The target is an MmcQ/YjbR family DNA-binding protein from Mycetocola.

Target sequence: MSTLDHAQYAHWDAVACALPGADATYPFGPDARVFRVLGKMFGMISEARSPLWLTLKVDPVRGDLLCRDFPAITPGYHMNKRHWITVVLDESVPPDLIEDLIVEAHERAAAGLTRADRIRLAALAGED

Starting minibinder sequence: MTWEERFLARYSSLYIRFYRAARRFRGREGRRKRRAVREAFRALFELYLAGASPEELEAALREIIEDLSRELGLDPEDFR

This is the structural model for those sequences.
Amino acid sequence: MSTLDHAQYAHWDAVACALPGADATYPFGPDARVFRVLGKMFGMISEARSPLWLTLKVDPVRGDLLCRDFPAITPGYHMNKRHWITVVLDESVPPDLIEDLIVEAHERAAAGLTRADRIRLAALAGED
Amino acid sequence: MTWEERFLARYSSLYIRFYRAARRFRGREGRRKRRAVREAFRALFELYLAGASPEELEAALREIIEDLSRELGLDPEDFR
């Protein structure tokens, strides 16, 4: 990985992994780090890409707008294109937006959890 | 094992450790503490991308460790 890729990886991996109930594994081989919240996928880093790709679950309307506004954001490759975007981590997308998208992806995946897992997640999040 | 590799590994570990420590607080206080962790590390990340020197980054990280440890009731020596 390039110097830029190392920094982007370190930051965005930490942001994703710090979210409640989050973990990361390599279910598709060594180049695709997949983020899940209590078993539901919300994102992925494509480590073989340079600059790195960050693929995130997204609201379809918001995803459409992002793809129109940012050349570095496209519909998710090999995903249900309506529900996923891919962000090229080339510094052209503001860091605060990427952080928001990761949090939103986690929230969207969490909405598909069972009632028992939603209760578990709320406890992990320290909800009030 | 370059300075960069060591720094980024520490960065990731510290972010996760401080953020998880902040999750132990509830309500408005907990939200404030989690935001403090995120803002501190985002500022450091942006400083890195702007090309700050290793000395500048190490100094900023030391200050973040001190500030967040104080904020969260932790011993900064556990994070050095």
């Amino acid at each position: 990985m390039s110097t830029l890729d190392h920094a982007q990886y370190a930051h965005w991996d930490a942001v994703a992994c710090a979210l409640p109930g989050a973990d990361a594994t390599y279910p598709f081989g060594p180049d695709a780090r997949v983020f899940r919240v209590l078993g539901k996928m919300f994102g992925m880093i494509s480590e073989a890409r340079s600059p790195l790709w960050l693929t995130l679950k997204v609201d379809p309307v918001r995803g459409d707008l992002l793809c129109r506004d940012f050349p570095a954001i496209t519909p998710g490759y090999h995903m249900n294109k309506r529900h996923w975007i891919t962000v090229v981590l080339d510094e052209s997308v503001p860091p605060d937006l990427i952080e928001d998208l990761i949090v939103e992806a986690h929230e969207r995946a969490a909405a598909g959890l069972t009632r028992a897992d939603r209760i578990r997640l709320a406890a992990l999040a320290g909800e009030d | 094992m370059t300075w960069e590799e060591r720094f980024l590994a520490r960065y990731s570990s510290l972010y996760i450790r401080f953020y998880r420590a902040a999750r132990r607080f509830r309500g408005r206080e907990g939200r404030r503490k989690r935001r403090a962790v995120r803002e501190a590390f985002r500022a450091l990340f942006e400083l890195y991308l702007a090309g700050a020197s290793p000395e500048e980054l190490e100094a900023a990280l030391r200050e973040i460790i001190e500030d967040l440890s104080r904020e969260l009731g932790l011993d900064p020596e556990d994070f050095r």

Every structure and every change in binding here is predicted, not measured.

## Candidate 1: F45Y

We begin in the binder's second helix, where Phe45 rests against target Ala7, Gln8, His11, Trp12 and Pro95. F45Y adds a hydroxyl to its ring. Relative to the starting design, our first template, this makes a far poorer predicted binder. No reliable bound arrangement emerges, perhaps because the site cannot accommodate a polar group at the ring's tip. We keep Phe45.

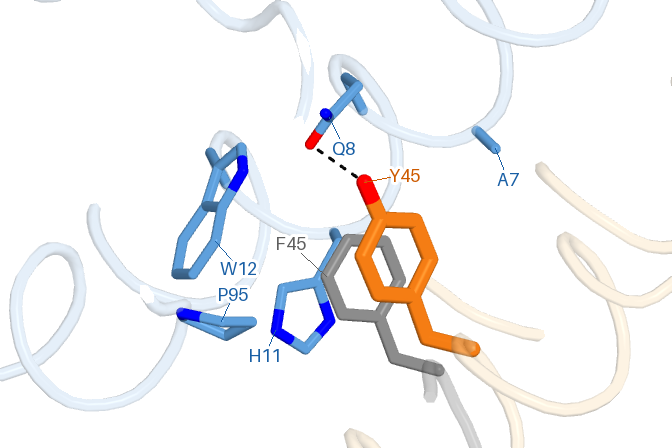
F45Y, with the old side chain in gray, the new one in orange, and target Ala7, Gln8, His11, Trp12 and Pro95 in blue. These views use one predicted model apiece and draw its polar contacts as dashes; the discussion ignores those that don't recur across predictions.

## Candidate 2: F45H

F45H offers those same five target residues a smaller, more polar ring. Predicted binding strength seems far lower than for the template. Again the binder cannot be placed with confidence, which suggests that being aromatic is not enough here. The template stands.

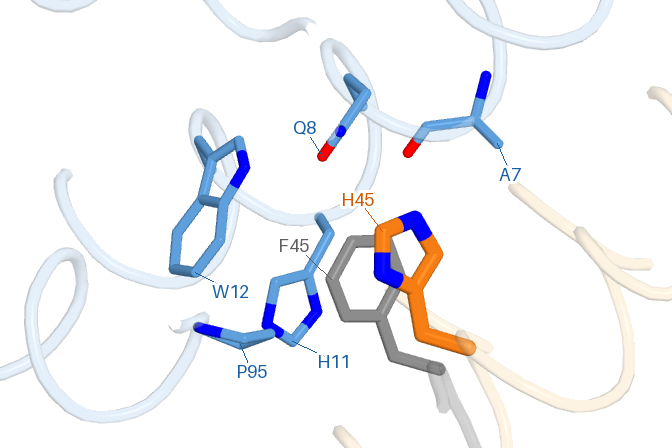
F45H among target Ala7, Gln8, His11, Trp12 and Pro95.

## Candidate 3: F45T

With F45T, we take the ring out of that patch and leave a short, branched side chain. The predicted effect on binding is a probable impairment, and a large one. There is no trustworthy complex to inspect, but threonine presumably cannot span the surface that phenylalanine covers. Phe45 stays.

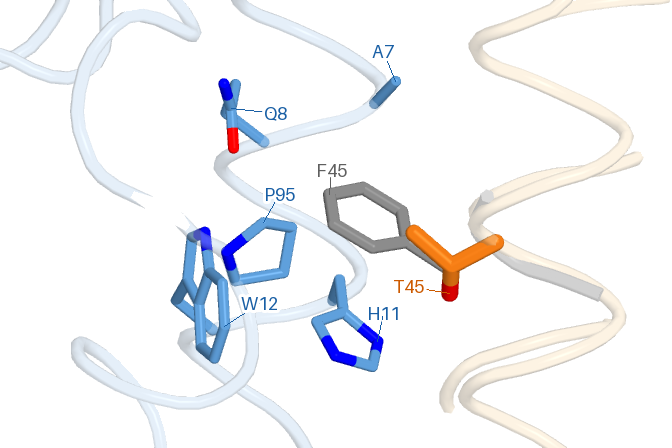
F45T laid onto the template's pose, with target Ala7, Gln8, His11, Trp12 and Pro95.

## Candidate 4: R20W

Now to the binder's first helix, where Arg20 hydrogen-bonds to the backbone of target Cys17. Relative to the template, R20W is predicted to make a roughly equivalent binder. Tryptophan lies against target Ala18 and bonds to its backbone, while binder Glu46 picks up target Pro95. One backbone bond apparently stands in for another, and we keep the arginine.

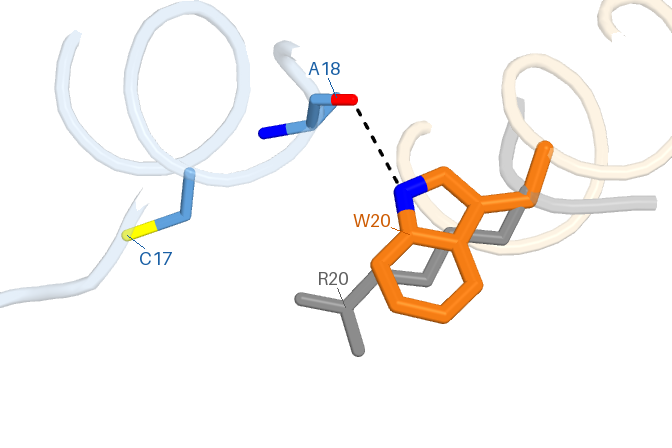
R20W beside target Cys17 and Ala18.

## Candidate 5: S12F

Binder Ser12, also in the first helix, hydrogen-bonds to the backbone of target Ala10. Computed binding for the S12F variant looks much weaker than for the template, and its position on the target is uncertain. Phenylalanine cannot make that bond, and its bulk probably crowds a spot where the proteins come close. Ser12 stays.

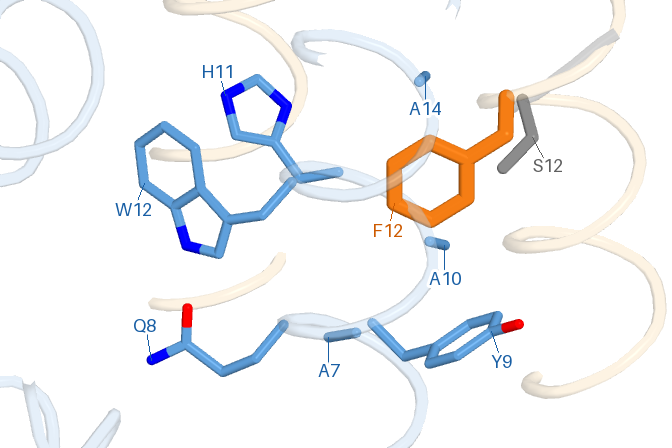
S12F laid onto the template's pose, with target Ala7 through Trp12 and Ala14.

## Candidate 6: R23M

Farther along that helix, binder Arg23 hydrogen-bonds to the backbone of target Ala18. R23M puts a flexible, uncharged side chain there, and the prediction is a probable improvement. Methionine gives up the bond and settles against Pro20 in a target loop. Binder Tyr19 also reaches target Leu19, and binder Arg26 forms a salt bridge with target Asp128. Covering the proline may help, as may these neighboring contacts. This becomes our template.

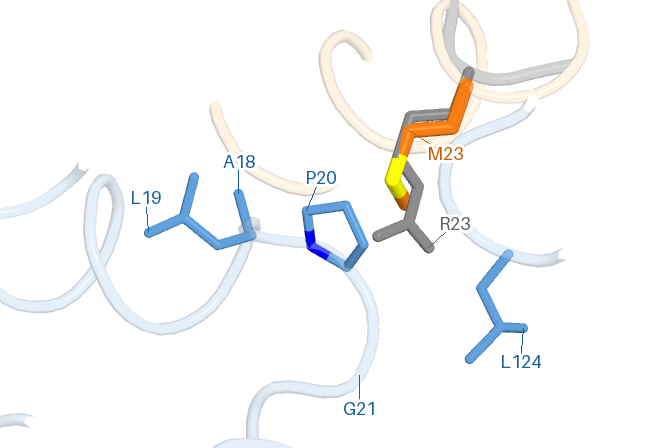
R23M with target Ala18, Leu19, Pro20, Gly21 and Leu124.

## Candidate 7: R20A

Back at binder Arg20, R20A trims the side chain that bonds to target Cys17 down to a methyl group. Relative to the new template, we get a far poorer predicted binder, with no convincing bound position. Arginine and tryptophan can both reach the target backbone and donate a hydrogen bond. Alanine's side chain cannot, which may be the difference. We retain Arg20.

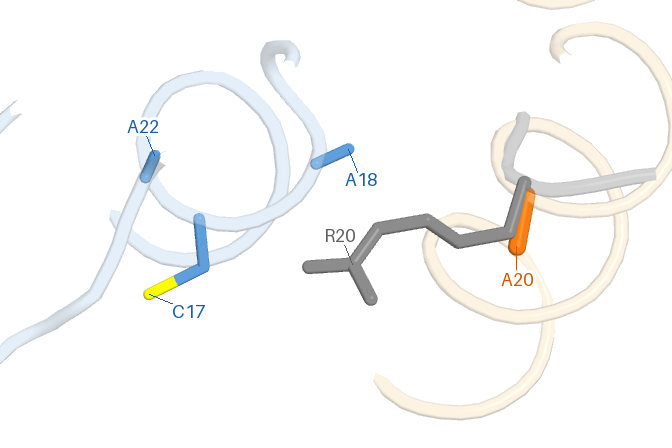
R20A laid onto the template's pose, with target Cys17, Ala18 and Ala22.

## Candidate 8: R26E

Arg26, in a binder loop, touches target Gly126 and pairs with Asp128. R26E reverses its charge, and modelled binding strength seems lower than for the template. Glutamate finds no lasting partner, and the salt bridge from binder Arg38 to target Glu99 also disappears. Repulsion from the target's acidic tail is a plausible cause. Arg26 stays.

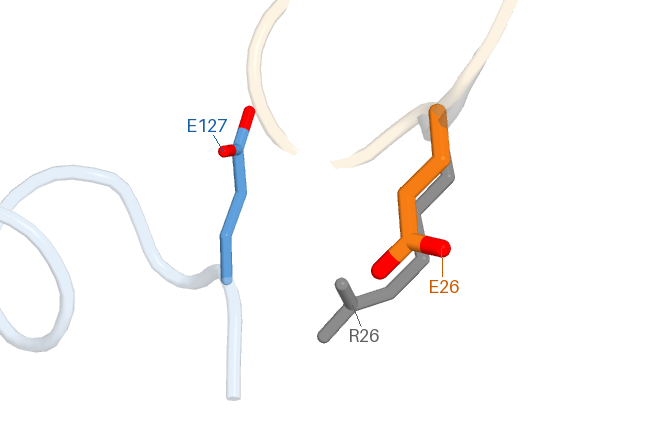
R26E near target Glu127, with the template laid onto the candidate's pose.

## Candidate 9: E4L

Near the start of the binder's first helix, Glu4 only grazes target Thr3. E4L replaces the acid with a hydrocarbon side chain, and the computed verdict is a probable improvement. Leucine rests on Thr3 and binder Ile16 gains target Ala18, though binder Arg26 leaves target Gly126. The benefit could come from packing, or simply from shedding a negative charge against an acidic target. We carry E4L forward.

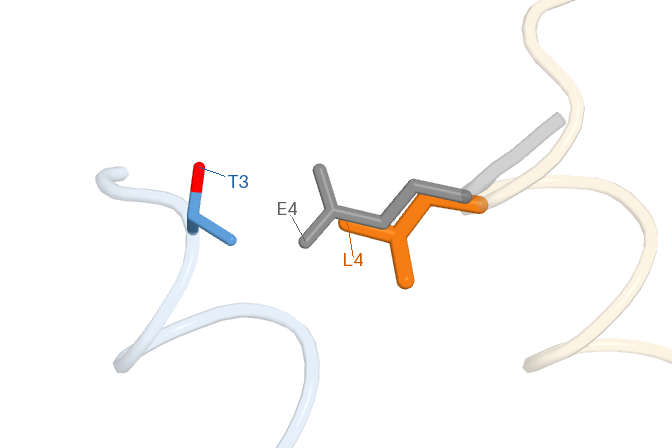
E4L next to target Thr3.

## Candidate 10: Y48I

In the binder's second helix, Tyr48 leans on target Ala7, and Y48I trades its ring for a smaller, branched side chain. Relative to the template, this is expected to make a better binder. Yet isoleucine hardly reaches Ala7, and binder Glu46 loses target Pro95, so the contacts do not explain the gain. Y48I joins the template.

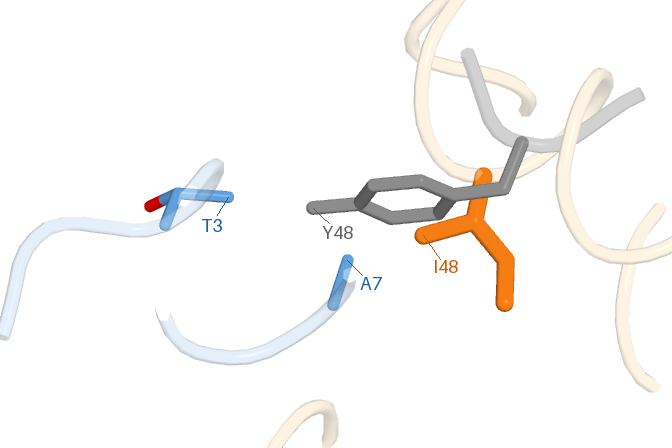
Y48I with target Thr3 and Ala7.

## Candidate 11: L49Y

Next door, binder Leu49 touches Glu91 in a target loop. Predicted binding for the L49Y variant appears far weaker than for the template. Tyrosine keeps Glu91, adds target Leu4 and hydrogen-bonds to target Gln8. But notice the cost: binder Phe45 loses target Trp12, and binder Arg42 loses target Asp96. The larger ring may push the helix off more valuable contacts. We keep Leu49.

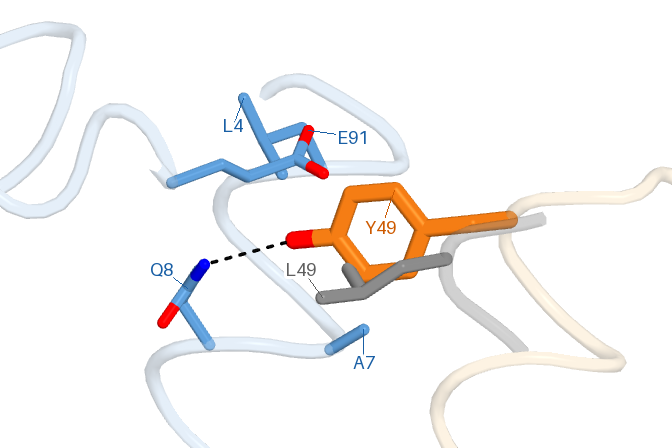
L49Y among target Leu4, Ala7, Gln8 and Glu91.

## Candidate 12: F45T

We return to F45T on the current template, where binder Phe45 contacts target Ala7, Gln8, His11 and Trp12. The prediction is a probable, severe impairment. The binder again has no dependable placement, so the substitutions adopted since do not seem to compensate for the missing ring. The template is unchanged.

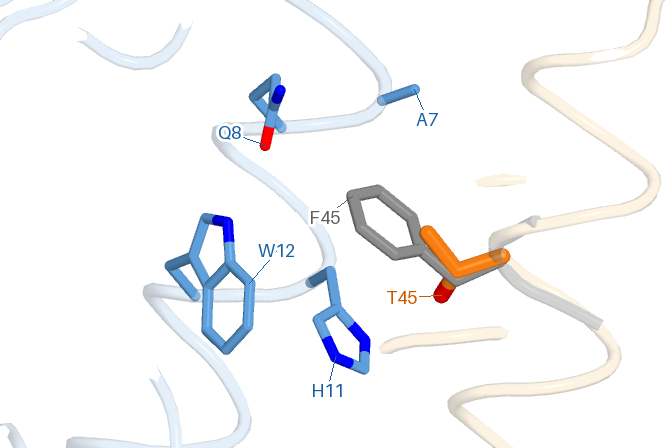
F45T laid onto the current template's pose, with target Ala7, Gln8, His11 and Trp12.

## Candidate 13: L4N

Binder Leu4 now only brushes target Thr3, and L4N makes it polar but still neutral. Relative to the template, the result is a roughly equivalent predicted binder. Asparagine holds no consistent contact with the target, which suggests that the earlier gain here owes more to removing glutamate than to leucine's packing. We stay with Leu4.

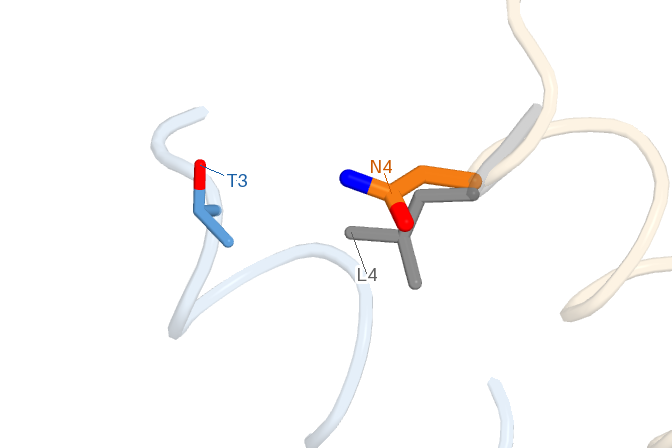
L4N near target Thr3.

## Candidate 14: Y15I

In the middle of the binder's first helix, Tyr15 covers target Ala14, Val15 and Ala18. Computed binding strength for the Y15I variant seems about level with the template. Isoleucine keeps Ala14 and exchanges the other two for target His11. This patch apparently accepts more than one hydrophobic shape. Tyr15 remains.

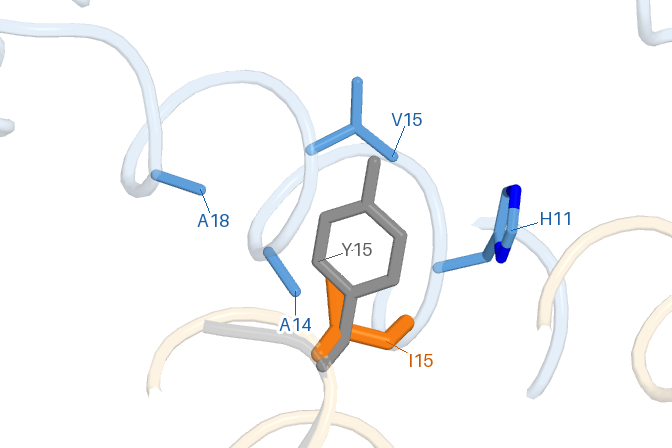
Y15I with target His11, Ala14, Val15 and Ala18.

## Candidate 15: F45H

Here is F45H on the current template, replacing the binder ring that meets target Ala7, Gln8, His11 and Trp12. The modelled effect is a probable impairment, by a wide margin. This time we have contacts to read: histidine touches Ala7 and His11 and hydrogen-bonds to Gln8 and the Ala7 backbone, but misses Trp12. Those bonds seem not to repay the lost nonpolar packing. We keep Phe45.

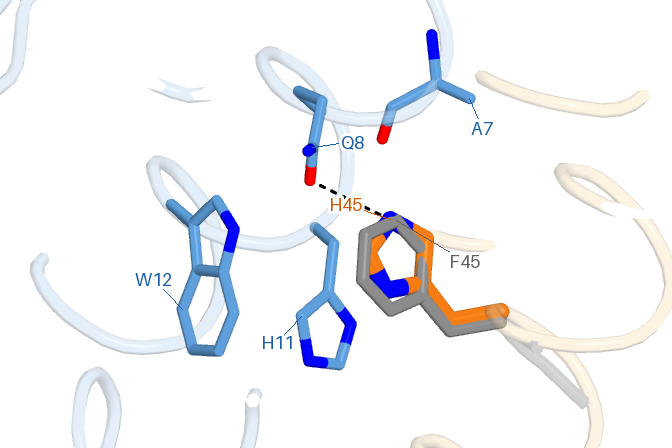
F45H among target Ala7, Gln8, His11 and Trp12.

## Candidate 16: M23Q

Binder Met23 sits against target Pro20, and M23Q substitutes a polar side chain of similar length. Relative to the template, it is predicted to bind about equally well. Glutamine holds on to Pro20 and restores the hydrogen bond to the backbone of target Ala18. What seems to count is an uncharged side chain that reaches the proline. Met23 stays.

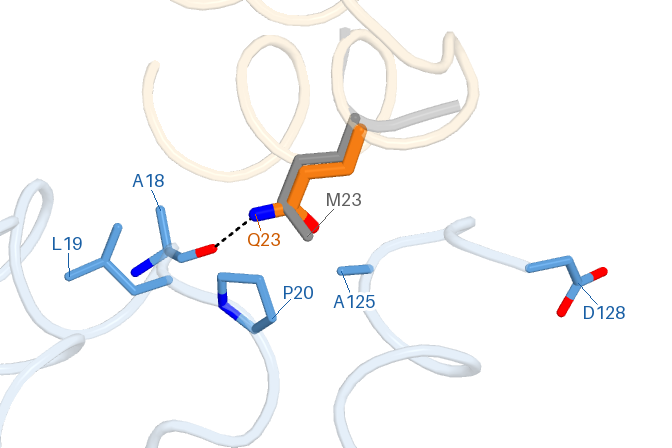
M23Q with target Ala18, Leu19, Pro20, Ala125 and Asp128.

## Candidate 17: F41L

Phe41, in the binder's second helix, makes only glancing contact with target His11. Expected binding strength for the F41L variant is lower than for the template. Leucine has no stable target contact, while binder Tyr15 now meets His11. That hardly explains the loss, though the phenylalanine may help position its neighbors. We retain Phe41.

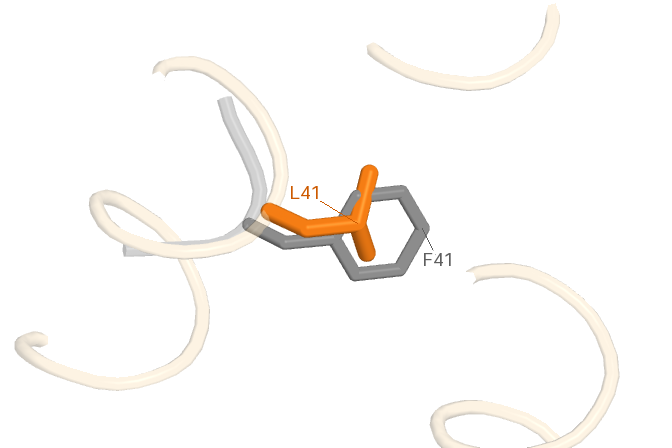
F41L, with no target residue close enough to be drawn.

## Candidate 18: L8P

In the binder's first helix, Leu8 nestles against target His6, Ala7 and Ala10. For L8P, the prediction is a probable and substantial impairment, with no well-defined complex. Proline lacks both leucine's reach and the backbone amide hydrogen that a helix uses, so it likely disturbs packing and helix together. Leu8 stays.

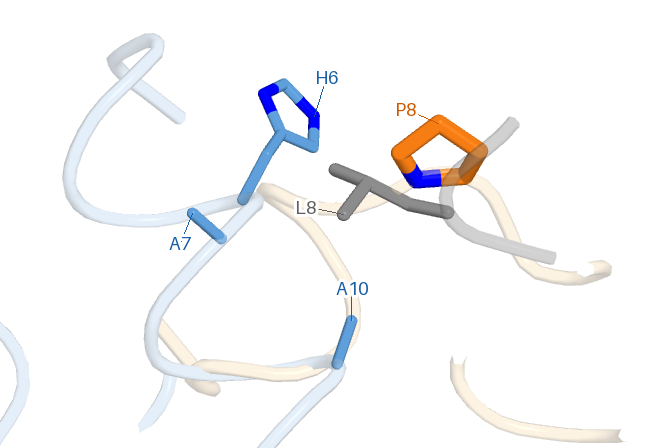
L8P laid onto the template's pose, with target His6, Ala7 and Ala10.

## What the predictions favor

The best design in the series carries E4L/R23M/Y48I. It has a confidently modelled interface and is predicted to bind far better than the start.

Final sequence: MTWLERFLARYSSLYIRFYRAAMRFRGREGRRKRRAVREAFRALFELILAGASPEELEAALREIIEDLSRELGLDPEDFR

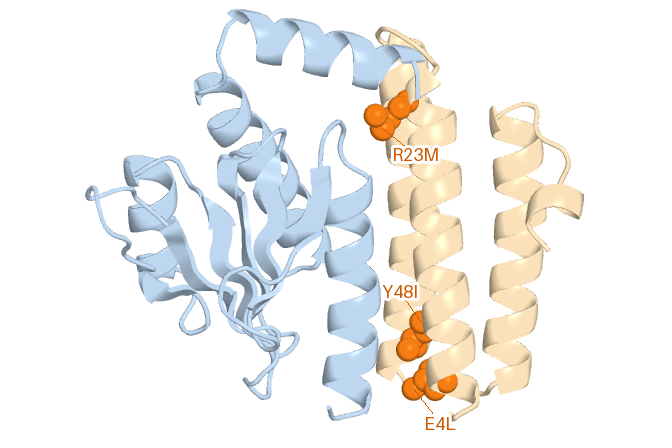
The final complex, with the target in pale blue, the binder in pale orange, and the E4L/R23M/Y48I side chains as orange spheres.

So what does this target want? Along the binder's first helix, the predictions favor hydrophobic side chains at 8, 15, 16 and 19, covering target Ala7, Ala10, Ala14 and Ala18, with tyrosine or isoleucine serving at 15. They also favor hydrogen bonds to the target backbone, from a small serine at 12 and a long donor at 20. Uncharged residues do best at 4 and at 23, where methionine or glutamine reaches target Pro20.

On the second helix, the clearest preference is phenylalanine at 45, against target Ala7, Gln8, His11 and Trp12. Around it, the predictions favor binder Phe41, Ile48 and Leu49. Binder arginines at 42 and in the loop at 26 suit the target's acidic Glu99 and Asp128, respectively.

In the binder, the predictions argue against a smaller or more polar residue at 45, a bulky ring at 12 or 49, a truncated side chain at 20, acids at 4 or 26, and proline at 8. And as His45 and Tyr49 suggest, extra hydrogen bonds are a poor trade when the packing against target Trp12 is lost.